# Refining a minibinder against an RNase H domain

The starting design is a helical minibinder of 65 residues that rests its second helix against an RNase H type-1 domain-containing protein from Acidobacteriota.

Target sequence: MKVPPENYLIAHTDGGARGNPGPAGYGVVIHDAQGGKVAALSQYLGKQTNNFAEYQALIGALEYAVEHGPKALKVVSDSELLVRQIKGIYKVKEPTLRDLHGRASQLINKLQWFEIEHVLRGHNREADELANTAMDKGSGRAPFRPPQAPQKSQTEFNGIVRGGKIELLSGHLPEGTAVEVRVKPAK

Starting binder: EEELSDEELQALMDQYGFPDDYFDSLAMLRILLRDGEISESQYRQLYEFLKRKEEEERRRRGGSS

Modelled complex:
């Protein structure tokens, strides 16, 4: 059993479709080992199956981890099927999924450390919300949303206080955009 | 919940990569239901489909009525 490195990323992934197949999307929320949110990914996939969407979520998390930081990743998924397939317990027969499984394996091989874990449905809510939003947006349906401040993206932006102002360390926002600011620990 | 043809049921099994062993297939079926990958209606239809296929295989191999 491998010991996790001191620094690694934790990705909560979820993919789904409205119908099987149907309008599909995925959501990924990535935290550092101290629980700080470092990224949120979301994508509409077109008309696809649930299992396809789950693989795309995993691949999105893997691609992020290969390009960032410690190159060490733990994936948390509420799909026991996906987890068993990635661990080699279940065989992947369908040709498209077999290609995605191979892509995931190639990305995993580029990491210094990788684990995947199954969690019960309901313990993956933020990734689920991102996936549902992607599916709704791409399907052209008007989603029901609880009242909340509009946001252009599910991605958080990091900033630093300088001269009494907040400078974005990454990304761009249109002039006049209203923002909510949360003070983070010095890490 | 839709009534699925035998072709559609087989396509679902192929999609998920069901194993050849009957009891391993039943175990996978329960995982798919628990994960929410299939509905209760789809679970029942696949269960009966797997049962029919297993009974047909036993008759073919055993050669007894």
């Amino acid at each position: 059993m491998k010991v996790p490195p001191e620094n690694y990323l934790i990705a909560h992934t979820d993919g789904g479709a409205r119908g099987n197949p149907g309008p599909a999307g995925y959501g990924v929320v990535i935290h550092d080992a101290q629980g700080g949110k470092v990224a949120a990914l979301s994508q509409y996939l077109g008309k696809q199956t649930n299992n396809f969407a789950e693989y795309q979520a995993l691949i999105g998390a893997l691609e992020y981890a290969v390009e960032h930081g410690p190159k060490a990743l733990k994936v948390v998924s509420d799909s026991e099927l996906l987890v068993r397939q990635i661990k080699g317990i279940y065989k992947v027969k369908e040709p498209t999924l077999r290609d995605l499984h191979g892509r995931a394996s190639q990305l995993i091989n580029k990491l210094q450390w990788f684990e995947i874990e199954h969690v019960l449905r309901g313990h993956n809510r933020e990734a689920d919300e991102l996936a549902n939003t992607a599916m709704d947006k791409g399907s052209g349906r008007a989603p029901f949303r609880p009242p909340q401040a509009p946001q252009k993206s599910q991605t958080e932006f990091n900033g630093i206080v300088r001269g009494g102002k907040i400078e974005l360390l990454s990304g761009h926002l249109p002039e006049g955009t209203a923002v909510e600011v949360r003070v983070k620990p010095a890490k | 919940e839709e009534e699925l043809s035998d072709e559609e049921l087989q396509a679902l099994m192929d999609q998920y990569g069901f194993p050849d062993d009957y009891f391993d297939s039943l175990a996978m079926l329960r995982i798919l239901l628990r994960d929410g990958e299939i509905s209760e209606s789809q679970y029942r239809q696949l269960y009966e489909f797997l049962k029919r296929k297993e009974e047909e295989e036993r008759r073919r191999r055993g050669g007894s009525s």

All structures and effects on binding described here are computed estimates, presumably reasonable but never measured.

On helix 2, binder M28 lies against target Y90, binder L32 against target L81, and binder I31 among target E80, R84 and Y90. Binder R34 forms a salt bridge with target E80. Binder D35 hydrogen-bonds to the backbone of target E80 and L81, although its charge sits close to that of E80. Binder E37 is similarly close to target E54.

Elsewhere, binder Y16 meets target N20 and L81, while binder F18 and D20 engage target K93. Each new design is built from and compared with the reference, the best design so far, beginning with this one.

## 1. E2Y, Q15R and A27P

The predicted effect of E2Y, Q15R and A27P is strongly negative, and the binder can no longer be placed reliably. Binder E2 has no lasting target contact, and Q15 and A27 only graze the surface. Proline lacks the amide hydrogen that a helix needs, so distortion of helix 2 is a plausible cause.

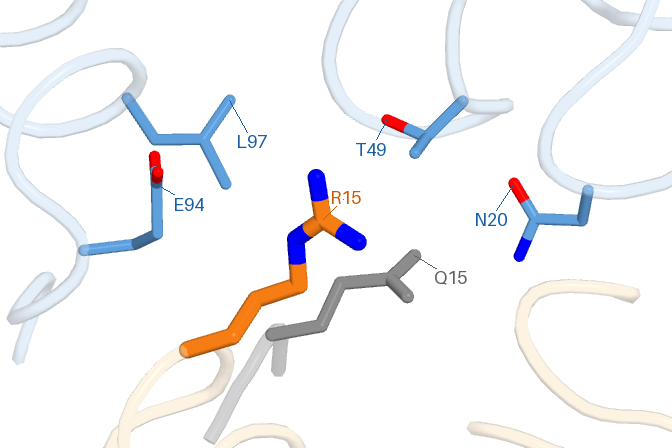
Binder edit Q15R, with the old side chain in gray, the new one in orange, and target N20, T49, E94 and L97 in blue. Here and below, any dashes link polar atoms that lie close in one sampled model; a bond that most other predictions lack is treated as absent in the text.

## 2. L32Y and E37Q

Together, L32Y and E37Q are expected to hurt greatly, and the binding geometry becomes uncertain. Glutamine would remove a negative charge near target E54, but tyrosine may be too bulky for the place where binder L32 meets target L81. The two effects cannot be separated.

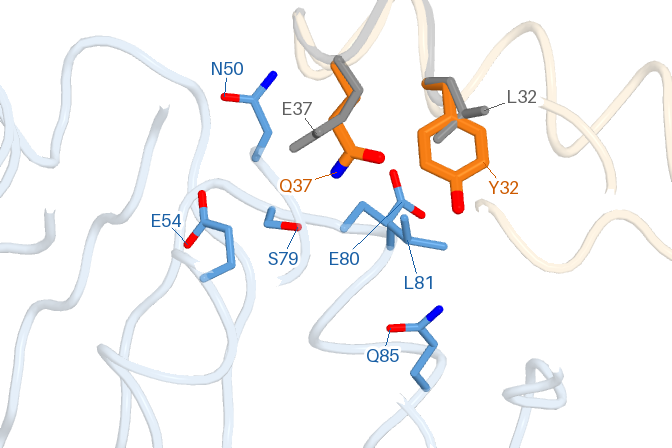
E37Q and L32Y laid onto the reference pose, near target N50, E54, L81 and Q85.

## 3. Q15S and I31N

With Q15S and I31N, the modelled interface deteriorates sharply, leaving no dependable placement. Binder Q15 is peripheral, whereas I31 nestles among target E80, R84 and Y90. A polar asparagine probably makes a poor substitute for that hydrophobic side chain.

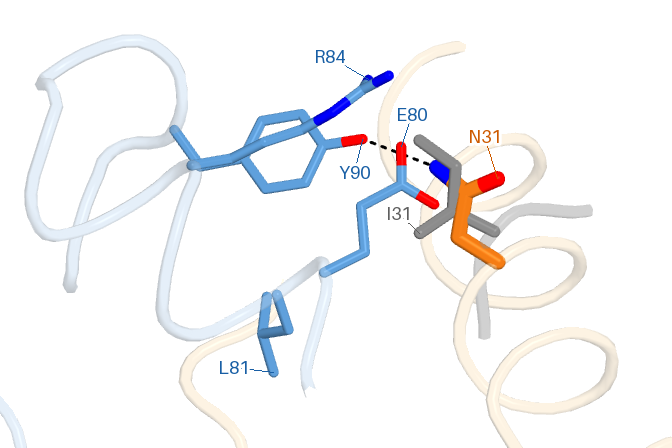
I31N among target E80, L81, R84 and Y90.

## 4. M28Q and D35S

M28Q and D35S have a large negative predicted effect, and the new contacts are unresolved. Glutamine offers target Y90 a more polar partner than methionine does. Serine is probably too short to keep the hydrogen bonds from binder D35 to the backbone of target E80 and L81.

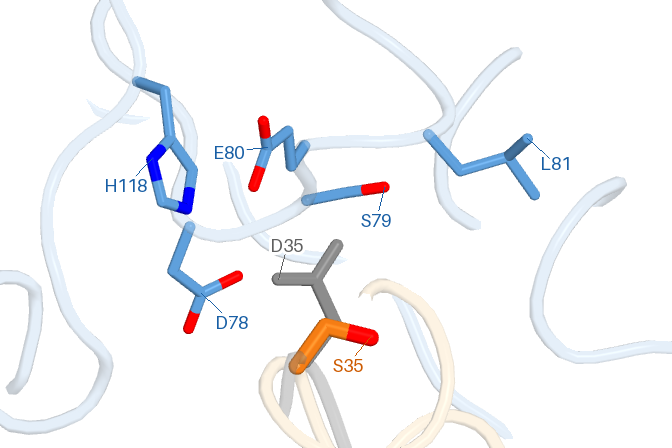
D35S superimposed on the reference pose, beside target D78, S79, E80 and L81.

## 5. Y16Q and D35S

Pairing Y16Q with D35S is expected to hurt severely, with no clear docking arrangement. In the reference, binder Y16 hydrogen-bonds to target N20 and leans on target L81. D35S is shared with the previous design, which casts suspicion on serine without clearing either companion edit.

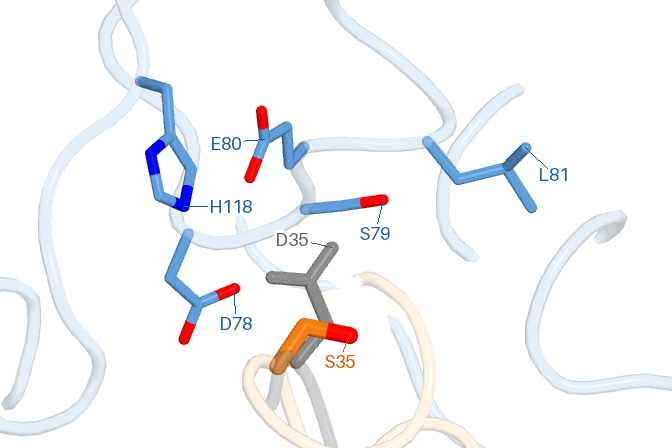
D35S in this design, laid onto the reference pose near target S79, E80, L81 and H118.

## 6. A27V, G36A and E37K

For A27V, G36A and E37K, the predicted effect is negative, and the binder's position is in doubt. Lysine might seem a good partner for target E54, but any benefit fails to show. Binder A27 and G36 only brush target Y90 and R121, respectively, so the old contacts explain little.

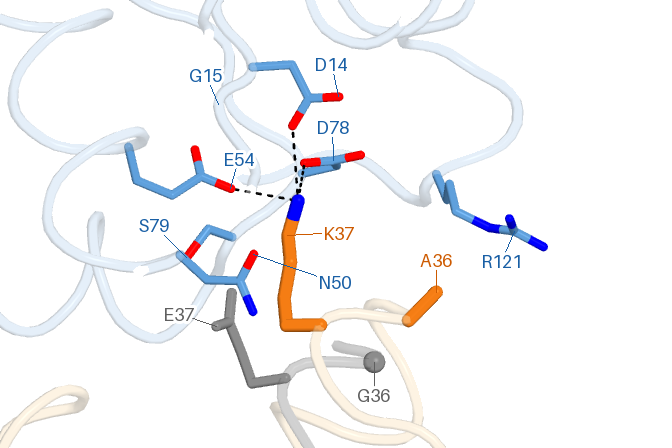
E37K and G36A near target N50, E54, D78 and R121.

## 7. Y16Q, F18W and D20P

After Y16Q, F18W and D20P, the modelled interface deteriorates greatly and has no well-defined geometry. Binder Y16 gives up its ring, and proline cannot keep the salt bridge from binder D20 to target K93. The edits may also reshape the loop where the backbone of binder F18 bonds to that lysine. The starting design remains the reference.

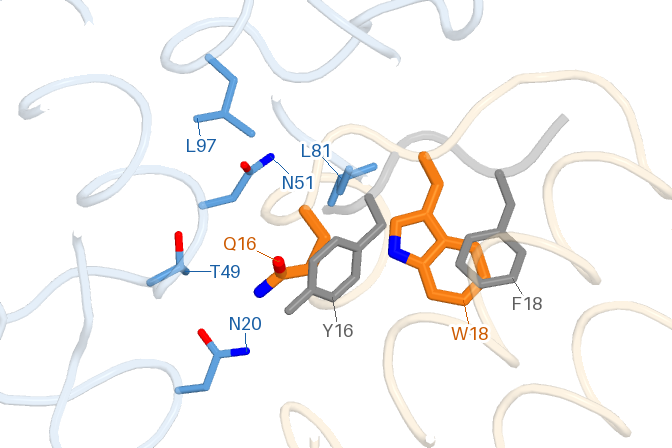
Y16Q and F18W near target N20, T49, N51, L81 and L97.

## 8. G17A and D35E

The predicted effect of G17A and D35E is strongly positive, and this design becomes the reference. Binder A17 rests against target K91 and K93, which glycine hardly reaches. Binder E35 keeps the bonds to the backbone of target E80 and L81 and adds one to target S79. Its longer side chain appears to hold the carboxylate on this site while easing repulsion from target E80.

The whole binder also shifts. Binder Y16 leaves target N20 and L81, and binder I31 leaves target R84. In the new pose, the backbone of binder G36 and E37 bonds to target N20. Either edit, or both, may drive the gain.

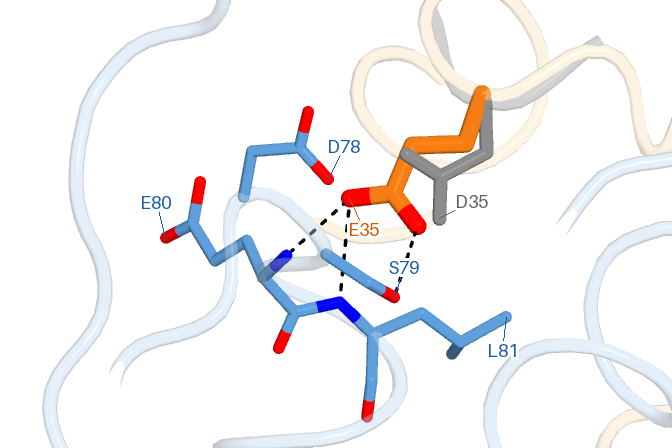
D35E beside target D78, S79, E80 and L81, with the old binder laid onto the new pose.

## 9. A27Q, M28F and E35D

Combining A27Q, M28F and E35D is expected to hurt badly, and no trustworthy pose emerges. Returning to aspartate presumably sacrifices the reach that lets binder E35 bond to target S79. Binder A17 is still present and does not rescue the design, though the two edits near target Y90 may share the blame.

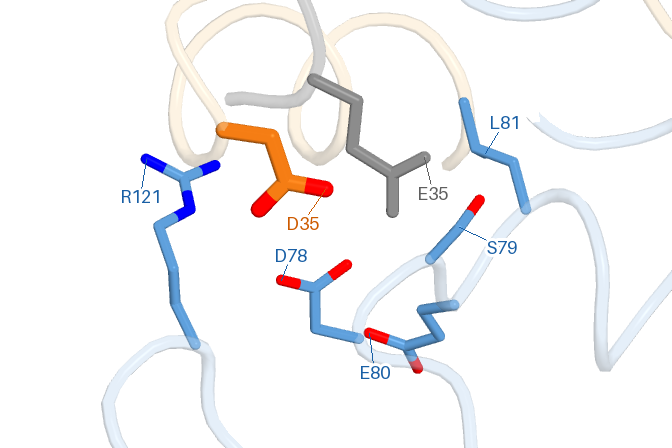
E35D near target D78, S79, E80, L81 and R121.

## 10. G36S and Y47I

G36S and Y47I are predicted to be roughly neutral, and neither is kept. Binder S36 makes the same hydrogen bonds to target N20 and N50 as glycine, understandably, since they use the backbone. Binder position 47 has no steady contact in either form. Binder A17 slips away from target K93 at little apparent cost.

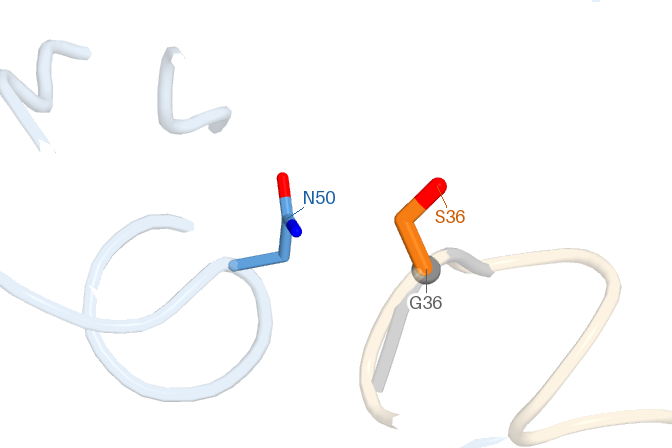
G36S beside target N50.

## 11. I31F, R34K and R44E

With I31F, R34K and R44E, the modelled interface deteriorates severely and the placement becomes unreliable. Phenylalanine may overfill the space that binder I31 occupies among target E80, L81 and Y90. Lysine keeps the charge of binder R34 but may not reproduce its salt bridge to target E80. Binder R44 has no regular target partner.

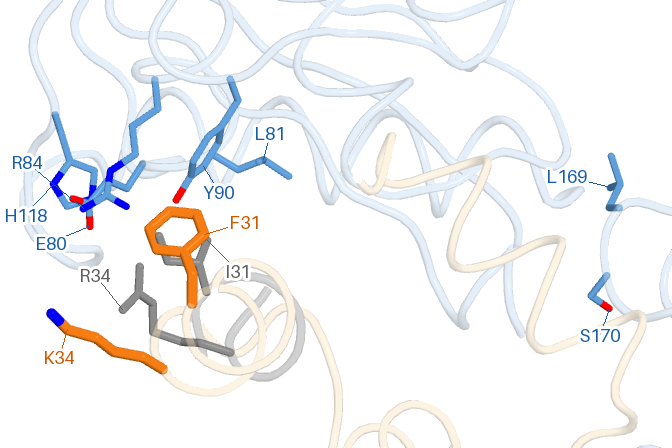
I31F and R34K near target E80, L81, R84 and Y90.

## 12. E3K and E35N

E3K and E35N have a strongly negative predicted effect, leaving the pose unsettled. Binder E3 makes no persistent contact, so position 35 is the likelier cause. Asparagine is shorter than glutamate and uncharged, and probably cannot sustain the same bonds to target S79, E80 and L81.

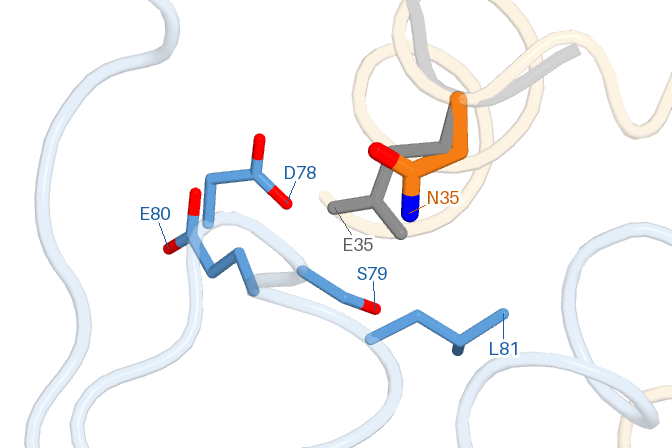
E35N overlaid on the reference pose, beside target D78, S79, E80 and L81.

## 13. M28I, E35L and E37T

The edits M28I, E35L and E37T are expected to hurt greatly, and their contacts cannot be assigned. A leucine side chain forms none of the hydrogen bonds of binder E35. The branched replacements may also disturb the fit of binder M28 against target Y90, and of binder E37 against target N51 and L81.

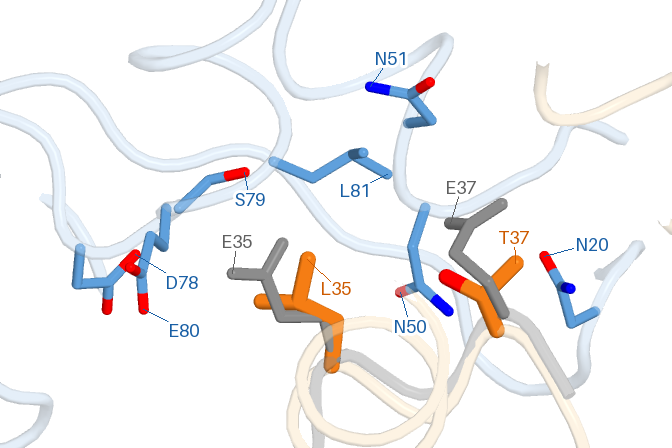
E35L and E37T laid onto the reference pose, near target N20, N51, S79, E80 and L81.

## 14. Q15R, A27R and E56R

With Q15R, A27R and E56R, the modelled interface improves, and all three edits pass into the new reference. Where alanine merely skims target Y90, binder R27 forms a salt bridge with target E80 and lies along target R84, despite their like charges. Binder R15 has less contact with target E94 than glutamine does, binder R56 finds no partner, and binder E37 leaves target L81.

The new salt bridge is the most plausible source of the gain, although A27R is not tested alone. Q15R also appears in design 1, which suggests that the other edits cause the loss there.

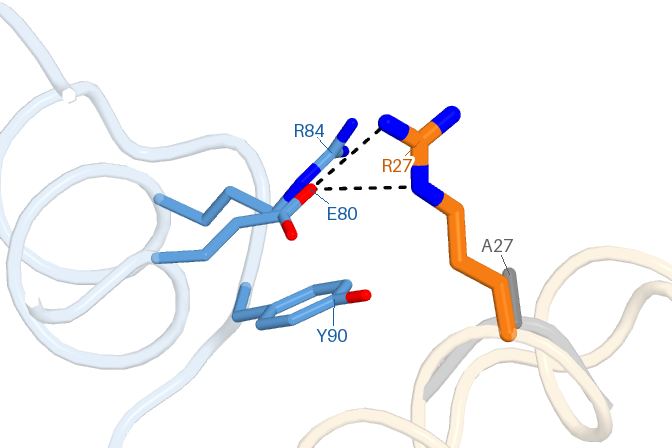
A27R with target E80, R84 and Y90.

## 15. D24E and M28F

The predicted effect of D24E and M28F is negative, so both are dropped. Binder F28 keeps contact with target Y90 and reaches target L81, which binder E35 now touches too. Binder E24 loses only a glancing contact with target Y90. These contacts do not explain the decline, but they show that extra packing need not help.

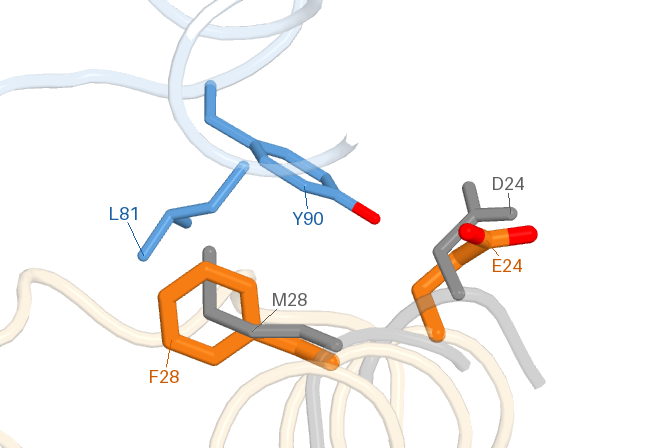
M28F and D24E near target L81 and Y90.

## 16. E35N and G36F

E35N with G36F is expected to hurt substantially, and the reference stands. Binder N35 still touches target S79 and bonds to the backbone of target L81, but loses the hydrogen bonds to target N50, S79 and E80. Binder F36 trades a backbone bond to target N20 for one to N50 and rests on target R121, while binder E37 regains target L81. These additions apparently cannot offset the thinner network at position 35.

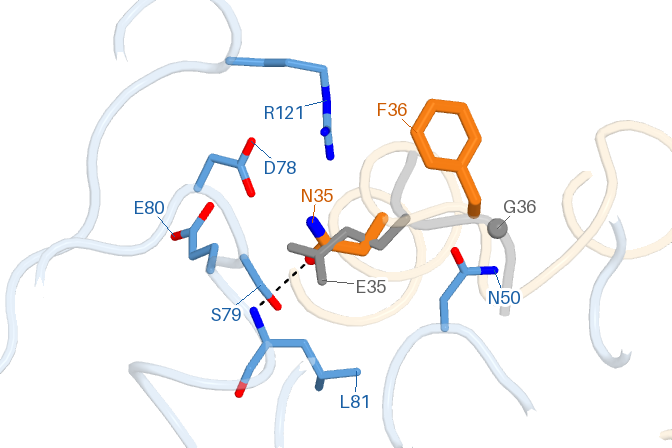
E35N and G36F among target N50, S79, E80, L81 and R121.

## 17. L12M, F49Y and K51R

L12M, F49Y and K51R leave the modelled interface essentially unchanged and are not carried forward. These are conservative edits in binder helices 1 and 3, and none of the positions holds a steady target contact before or after.

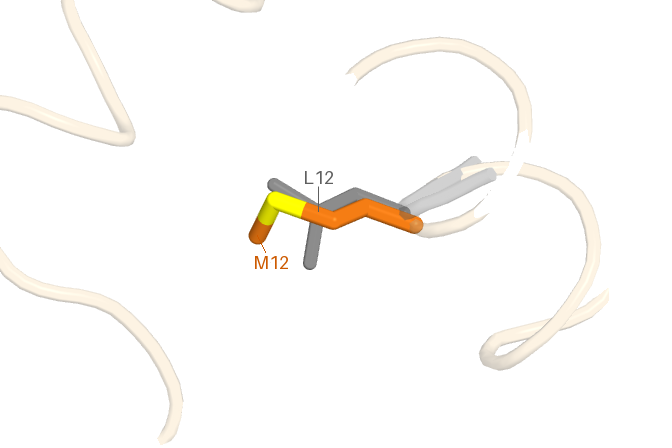
L12M, with no target residue close enough to be drawn.

## What the predictions favor

Design 14 is the best overall, with a confidently modelled interface and a large predicted gain over the start. It carries Q15R, G17A, A27R, D35E and E56R.

Final binder: EEELSDEELQALMDRYAFPDDYFDSLRMLRILLREGEISESQYRQLYEFLKRKEERERRRRGGSS

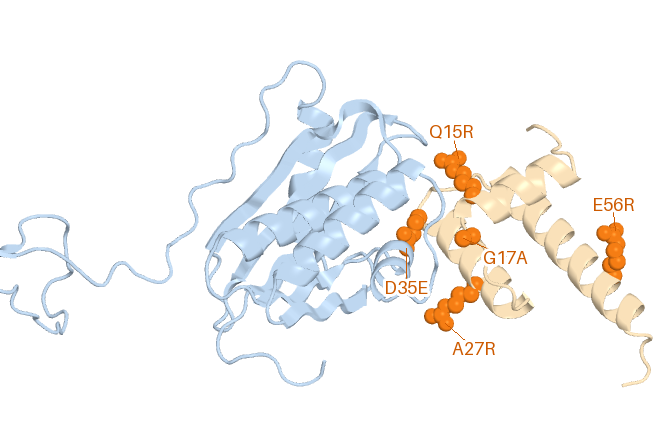
The final complex, with the target in pale blue, the binder in pale orange and the side chains that differ from the start as orange spheres.

The predictions favor an interface carried by binder helix 2 and the following loop. The clearest preference is for glutamate at binder position 35, whose carboxylate reaches target S79 and the backbone of target E80 and L81 at the start of a helix, a setting that generally suits a negative charge. Designs that put serine, asparagine or leucine there, or restore aspartate, all fare much worse, though always alongside other edits.

Next to it, medium-sized hydrophobic side chains, binder M28, I31 and L32, cover target L81 and Y90, and arginines at binder positions 27 and 34 pair with target E80. At the edges, binder A17 offers a small nonpolar surface to target K91 and K93. The backbone of binder G36 and E37 engages target N20, with serine tolerated at 36.

The predictions argue against aromatic or polar replacements in the hydrophobic patch, proline within helix 2, and a shorter or uncharged side chain at position 35. Conservative edits away from the target are expected to offer little.